The target was a GH32 C-terminal domain-containing protein from Gluconobacter.

Target sequence: MAWKLPDSVADCTDFADAVLELQLIIGPDGDVAVLTVAATEDGMFGTEILYDPTRRELVVDRSRSGVLVPDTTFTTRHVAPLSPQDGVVRLRVIVDRSSVEIFAADGLVRMTEVVFPPPHATTVTLGSYAGSACFRSVKARWFR

Starting antibody Fv, with the heavy and light chains each numbered sequentially: VH: QVQLVQSGAEVKKPGSSVKVSCKASGYTFSIQTIHWVRQAPGQGLEWMGWIYPGSGDTQYNEKFKGRVTITADKSTSTAYMELSSLRSEDTAVYYCARGGIYFQYWGQGTTVTVSS VL: DIQMTQSPSSLSASVGDRVTITCKASQNIYYRLAWYQQKPGKAPKSLISSARTLQSGVPSRFSGSGSGTDFTLTISSLQPEDFATYFCQQDWDTAYTFGQGTKVEIK

Backbone model:
Amino acid sequence: MAWKLPDSVADCTDFADAVLELQLIIGPDGDVAVLTVAATEDGMFGTEILYDPTRRELVVDRSRSGVLVPDTTFTTRHVAPLSPQDGVVRLRVIVDRSSVEIFAADGLVRMTEVVFPPPHATTVTLGSYAGSACFRSVKARWFR
Amino acid sequence: QVQLVQSGAEVKKPGSSVKVSCKASGYTFSIQTIHWVRQAPGQGLEWMGWIYPGSGDTQYNEKFKGRVTITADKSTSTAYMELSSLRSEDTAVYYCARGGIYFQYWGQGTTVTVSS
Amino acid sequence: DIQMTQSPSSLSASVGDRVTITCKASQNIYYRLAWYQQKPGKAPKSLISSARTLQSGVPSRFSGSGSGTDFTLTISSLQPEDFATYFCQQDWDTAYTFGQGTKVEIK
């Protein structure tokens, strides 16, 4: 199993005024891979994108992405089946001020989420629940 | 050295309300979520709600909807929990806790006794 | 709400015993589970986050495992100071819920 972490994203002081594009290649083995965007440092707010290799599921969870429409009863999690393609899972994630778009398997799976990040929610993190998720490639770029 | 120091014990009559304070120190108050959790005598823990002081955003446990109000005063680094229309089953120790998705730091607890 | 059910409600064990406490979620919560220790008259203390991540200052005899719906807290060699009640807590749903607790008594 190979994993690779690129250099840190270029310095961006105002996440709300820029578009972030992330391109990730996730190995099919290991633990749940977790990408969190538009997050606070305490982890209370953020939009989570998870790949579970055991369940073969892509999960997008905006339930803590910020203040949602009052009476927050509408669905805040989106789950899609996703098997590895050519032995890997490929994600492209586009984050702007009010939305997160996820393209998996070169567009075969697409999810779009409306989000409402609180002030100071400018963190992007990569990780795993047990520290064994495999990120073979991670690329990030900012647009204005 | 994160500290959460709560107000003292209270004895209340049914139908009244109680407001418990939680003064925070040792960290940047506005960017860390404060939760309120209670524990009835001999019972387990029950999450009541949280506040993110930087935005004032809150969420409450549906069990307490309409009876609980959580606020924060950034100028004094103090969070408050007010529970109204008190009943005898609201007798409990009330904790504030700091943490995002799990509760790493806890206040000492405030005992609220509701009796006629 | 996600229901969290702990087993057993209580247990008695001797110093040096291996103790296992389980927590069952009413739905898949992935790894979104924490464990707490509470001694009489004290606030809870965080032991484990994300099902298996040991908190700073917590002895290595504590460990967590599981995912999905079934989770376990293990104390590999029980010590006298481990007399306490243990709670699990899920954070998958935005309405946090706790297990009812497991009281561990030292024989």

All structures were modeled, and the effects on binding were estimated from them without any experimental test.

The first candidate combined heavy D57E and light Y31I. Heavy Asp57 had rested against target Val67, and light Tyr31 against target Val32 and Tyr129. The pair came out level with the starting design in the prediction and was not kept. Heavy Glu57 still reached Val67, while light Ile31 held only Tyr129, suggesting that the Val32 contact was dispensable.

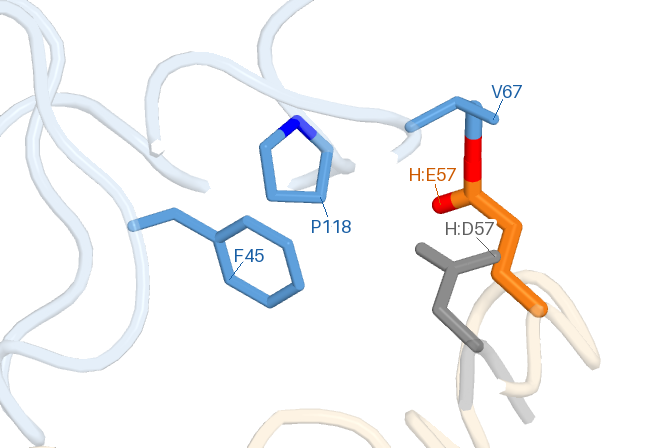
Heavy D57E near target Phe45, Val67 and Pro118, with the old side chain gray, the new one orange and target residues blue. Only one of the repeated predictions is pictured each time, with dashes for its possible hydrogen bonds; the text counts only contacts that most of the models share.

Light Y30H and R32P both altered CDR-L1. Light Tyr30 had touched target Asp52, Arg55, Val59 and Tyr129 and hydrogen-bonded to Glu57; light Arg32 had formed a salt bridge with target Glu48, close to Arg64 and against Tyr129. This candidate was predicted to bind far more weakly than the start, and it could not be placed reliably on the target. Losing the salt bridge or distorting the loop with proline could explain this, though neither mutation was tested alone.

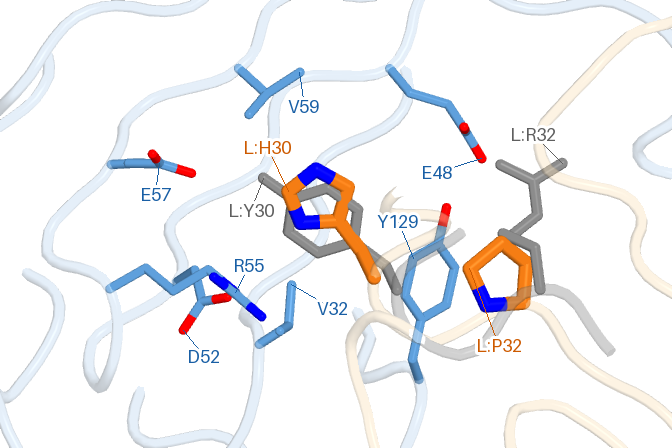
Light Y30H and R32P, with target residues including Glu48, Glu57 and Tyr129.

Heavy T33I replaced a CDR-H1 threonine that lay against target Met44 and hydrogen-bonded to target Asp42 through both backbone and side chain. It was inferior to the start by the score. No dependable binding arrangement emerged, plausibly because isoleucine is larger and has no hydroxyl to offer the aspartate.

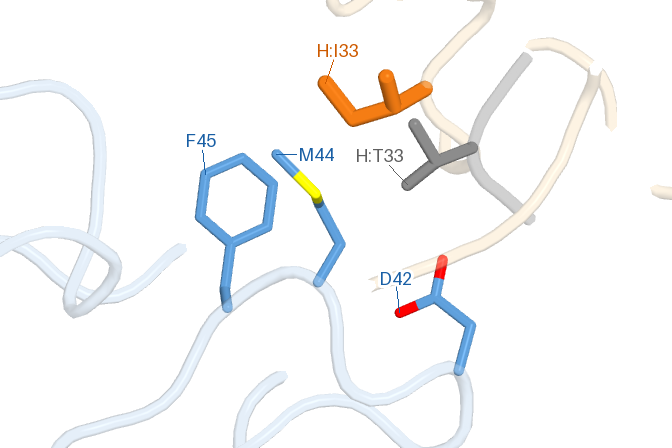
Heavy T33I beside target Asp42, Met44 and Phe45.

Light Y30T and Y31F changed neighboring tyrosines, the first spanning target Asp52, Arg55, Glu57, Val59 and Tyr129, the second touching target Val32 and Tyr129. The candidate came out ahead in the prediction and became the current lead. Both new residues met Tyr129, and the antibody shifted: light Trp92 left target Arg77, while heavy Ile31 reached target His120 and heavy Tyr52 gained contact with target Pro118 and a hydrogen bond to the Pro119 backbone. The benefit may have come from this reseating, but could not be assigned to either mutation.

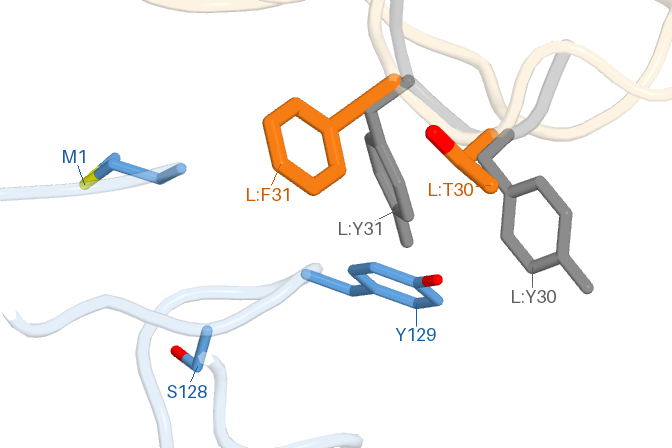
Light Y30T and Y31F near target Met1, Ser128 and Tyr129, with the old binder laid onto the new pose.

In CDR-H3, heavy I101R replaced an isoleucine that had leaned on target Gly43. Tighter binding was predicted, and the mutation joined the current lead. Heavy Arg101 formed a salt bridge with target Glu48 and lay against target Arg64, while light Arg32 was no longer close to that arginine. Pairing with the glutamate apparently outweighed the nearby like charge, which arginines can tolerate by stacking their flat ends.

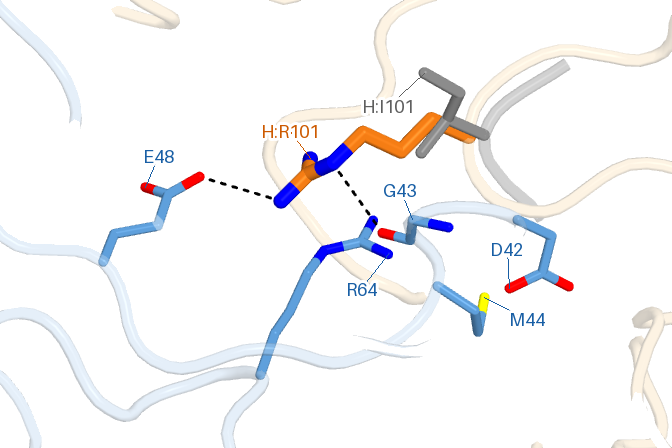
Heavy I101R among target Asp42, Gly43, Met44, Glu48 and Arg64.

Light D91S changed a CDR-L3 residue whose backbone hydrogen-bonded to target Arg64. Predicted binding was about the same, so the current lead stayed. Light Ser91 preserved the bond, which did not need an acidic side chain. Light Thr94 and Tyr96 lost contact with target Met44, and Tyr96 settled against Arg64.

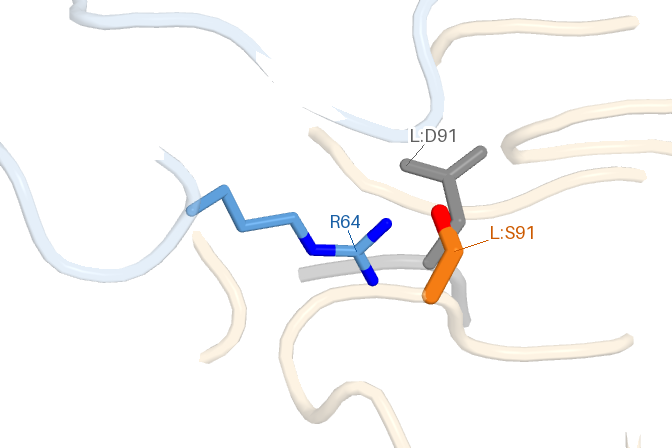
Light D91S beside target Arg64.

The next candidate carried heavy R101Y and light F31Y. Heavy Arg101 had engaged target Glu48 and Arg64, and light Phe31 had come to rest on target Val34 and Tyr129. The prediction put it behind the current lead. Heavy Tyr101 lay against target Asp42 and Gly43, and light Tyr31 kept Tyr129 while hydrogen-bonding to Glu48. That neutral bond probably did not make up for the lost salt bridge, and light Arg32 was again near the like charge of Arg64, but the two mutations' effects could not be separated.

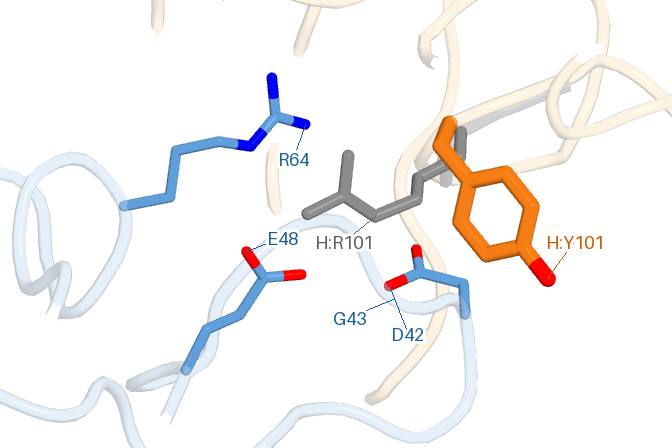
Heavy R101Y with target Asp42, Gly43, Glu48 and Arg64.

Heavy D57Q and light D91T neutralized two aspartates, one touching target Val67 and the other bonding through its backbone to target Arg64. By the score, this was a tie, and neither was adopted. Heavy Gln57 added contact with target Phe45 and light Thr91 retained the backbone bond, so neither negative charge appeared essential.

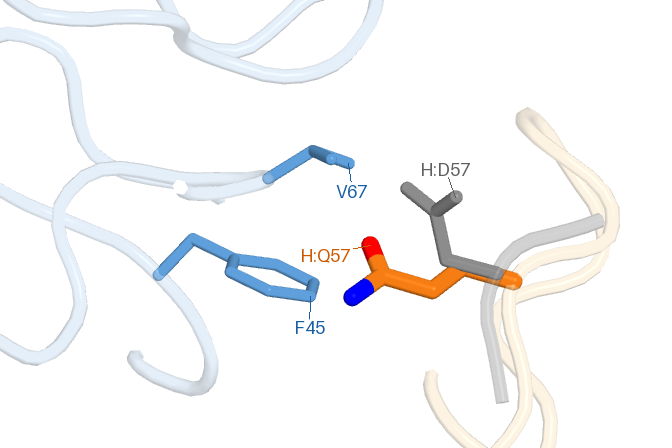
Heavy D57Q near target Phe45 and Val67.

Heavy T33G and light T94S trimmed two threonines. Both had touched target Met44, with heavy Thr33 also bonding to target Asp42 and light Thr94 also meeting target Arg64. The candidate was predicted to bind more weakly than the current lead. Heavy Gly33 kept only the backbone bond to Asp42, and light Ser94 merely grazed Arg64. Heavy His35 and Tyr52 picked up Met44, but seemingly could not replace the threonines' hydrogen bonding and close fit.

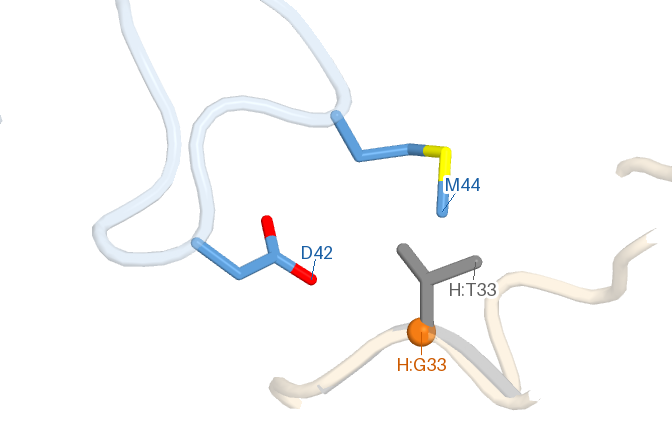
Heavy T33G beside target Asp42 and Met44.

Light R52W and D93W introduced tryptophans where the arginine had touched target Ala130 and the aspartate's backbone had bonded to target Arg64. The result was inferior to the current lead by the score. Both interactions survived, so the contacts did not explain the decline.

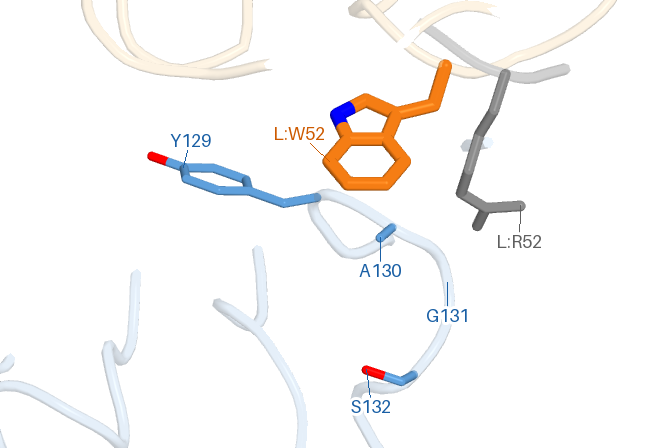
Light R52W near target Tyr129, Ala130, Gly131 and Ser132.

Heavy G54N added a side chain to a CDR-H2 position that only brushed target Pro119. The prediction was essentially unchanged, and the glycine stayed. The asparagine was just as marginal a contact, consistent with a position on the rim of the interface.

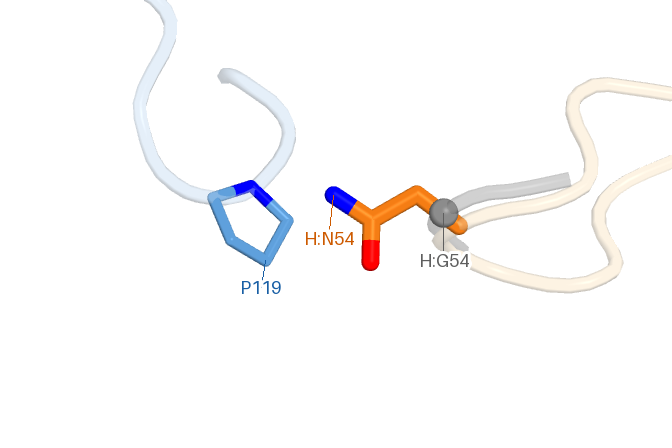
Heavy G54N beside target Pro119.

Heavy T33K was paired with light R52N, replacing the threonine that engaged target Asp42 and Met44 and the arginine on target Ala130. This candidate came out far behind the current lead in the prediction, and its placement on the target was uncertain. Although lysine could in principle pair with Asp42, it may have been too long for the site. That would fit the earlier losses with heavy Ile33 and Gly33, though the light mutation may also have contributed.

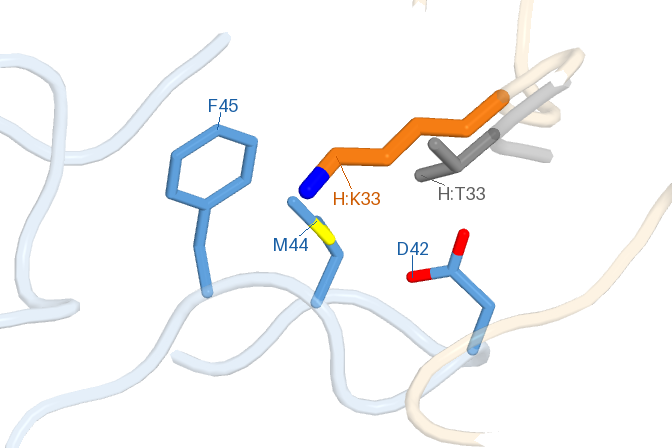
Heavy T33K near target Asp42, Met44 and Phe45, with the variant laid onto the earlier design's pose.

Light D91Y placed an aromatic ring on a residue that had bonded to target Arg64 through its backbone. Predicted binding was weaker than for the current lead. The bond persisted, and light Thr94 lost target Met44, as it had without penalty alongside light Ser91. Since serine and threonine were tolerated, bulk was a plausible cause, although the contacts did not establish it.

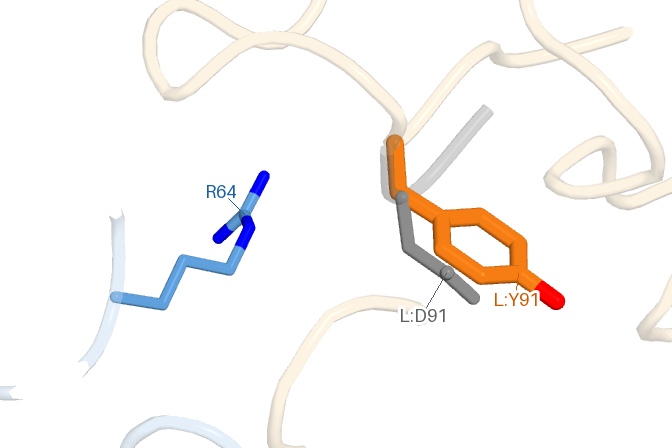
Light D91Y next to target Arg64.

Light F31L exchanged the ring resting on target Val34 and Tyr129 for a branched aliphatic group. It tied with the current lead by the score and was set aside. Light Leu31 held only Tyr129, and light Arg52 left target Ala130. Nonpolar contact with Tyr129 seemed to be enough here, with or without a ring.

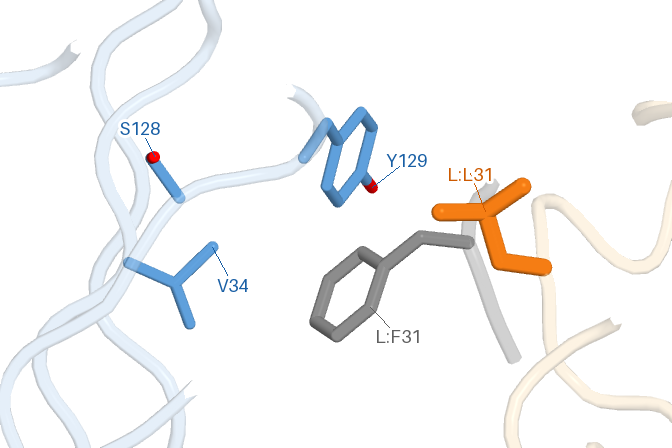
Light F31L with target Val34, Ser128 and Tyr129.

Heavy Y52W came with light D93L. The tyrosine had sat against target Thr40, Phe45 and Pro118, and the aspartate's backbone had bonded to target Arg64. The candidate was predicted to bind about as tightly as the current lead, which was retained. Both replacements reproduced those contacts, suggesting that another aromatic could serve at heavy 52 and that light 93 acted mainly through its backbone.

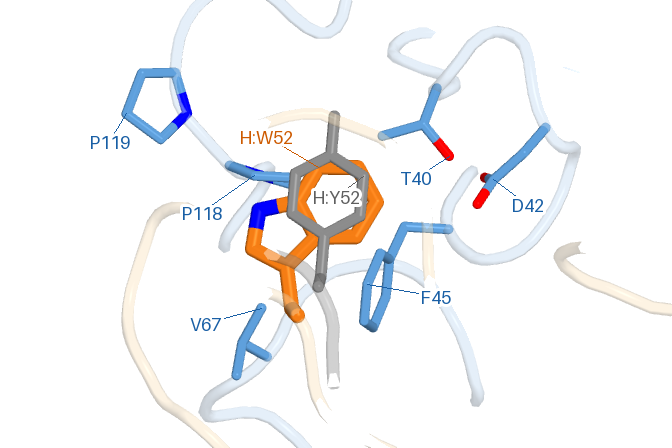
Heavy Y52W among target residues including Thr40, Phe45 and Pro118.

Heavy D57V and light T94E replaced the aspartate on target Val67 and the threonine against target Met44 and Arg64. Together they fell behind the current lead in the prediction. Heavy Val57 kept its contact, but light Glu94 found no stable partner, despite a charge complementary to Arg64. Given the tolerance seen at heavy 57, losing the threonine's fit was the likelier cause, though it was not isolated.

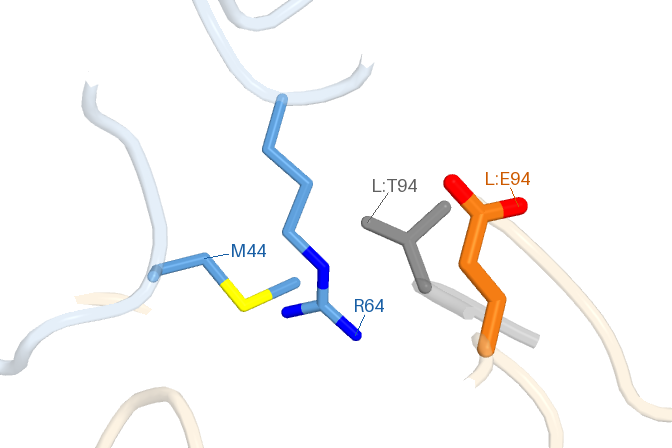
Light T94E near target Met44 and Arg64.

Heavy D57F put a hydrophobic ring in place of the aspartate touching target Val67. It came out even with the current lead in the prediction and was not adopted. Heavy Phe57 reached target Phe45 as well as Val67, while heavy Ile31 and Tyr52 lost target His120 and Pro118, respectively. The gain and losses may have cancelled.

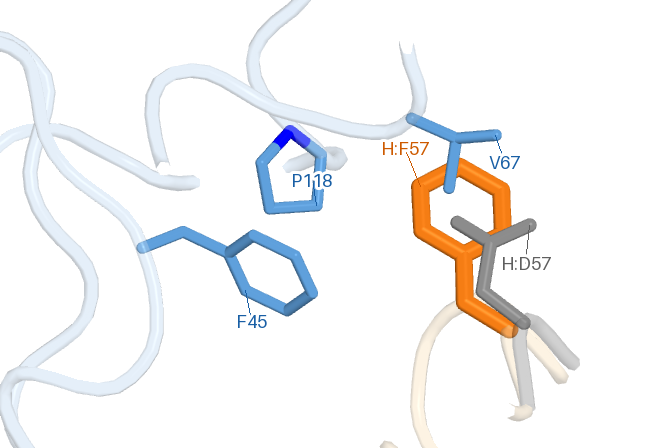
Heavy D57F with target Phe45, Val67 and Pro118.

The best design overall carried light Y30T, light Y31F and heavy I101R. It came out far ahead of the start in the prediction, with an interface modeled at moderate confidence.

Final sequences: VH: QVQLVQSGAEVKKPGSSVKVSCKASGYTFSIQTIHWVRQAPGQGLEWMGWIYPGSGDTQYNEKFKGRVTITADKSTSTAYMELSSLRSEDTAVYYCARGGRYFQYWGQGTTVTVSS VL: DIQMTQSPSSLSASVGDRVTITCKASQNITFRLAWYQQKPGKAPKSLISSARTLQSGVPSRFSGSGSGTDFTLTISSLQPEDFATYFCQQDWDTAYTFGQGTKVEIK

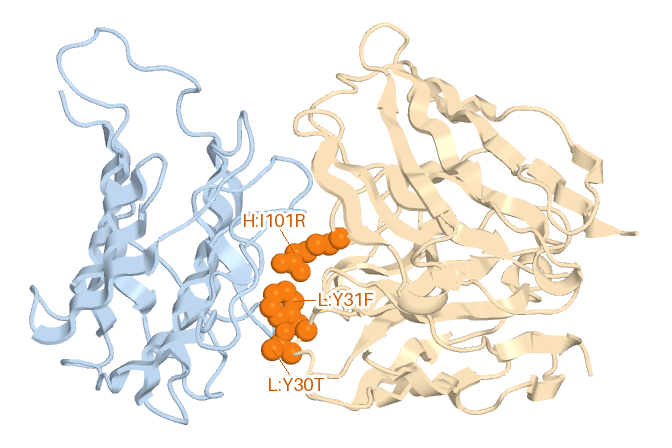
The whole final complex, with the target pale blue, the binder pale orange and side chains that differ from the start as orange spheres.

Against this target, the predictions favored positive charge directed at Glu48, supplied by heavy Arg101 and light Arg32; heavy I101R was the only mutation shown to help on its own. They also favored threonine at heavy 33, small and able to hydrogen-bond to target Asp42 while touching Met44. Aromatic residues at heavy 50 and 52 covered the largely nonpolar surface around target Met44, Phe45 and Pro118. At target Tyr129, the preferred combination was a small threonine at light 30 with a nonpolar phenylalanine or leucine at light 31. Target Arg64 was held by the backbone of light 91 and 93 and by light Tyr96, with light Thr94 fitting against both Arg64 and Met44.

The predictions argued against replacing heavy Thr33 or placing a bulky ring at light 91. On the less certain evidence of paired mutations, they also disfavored removing either arginine that paired with target Glu48, introducing proline at light 32, shrinking or charging light Thr94, and placing tryptophans at light 52 and 93. Heavy 54 and 57 accepted changes without a predicted benefit, even when heavy 57 made additional contact.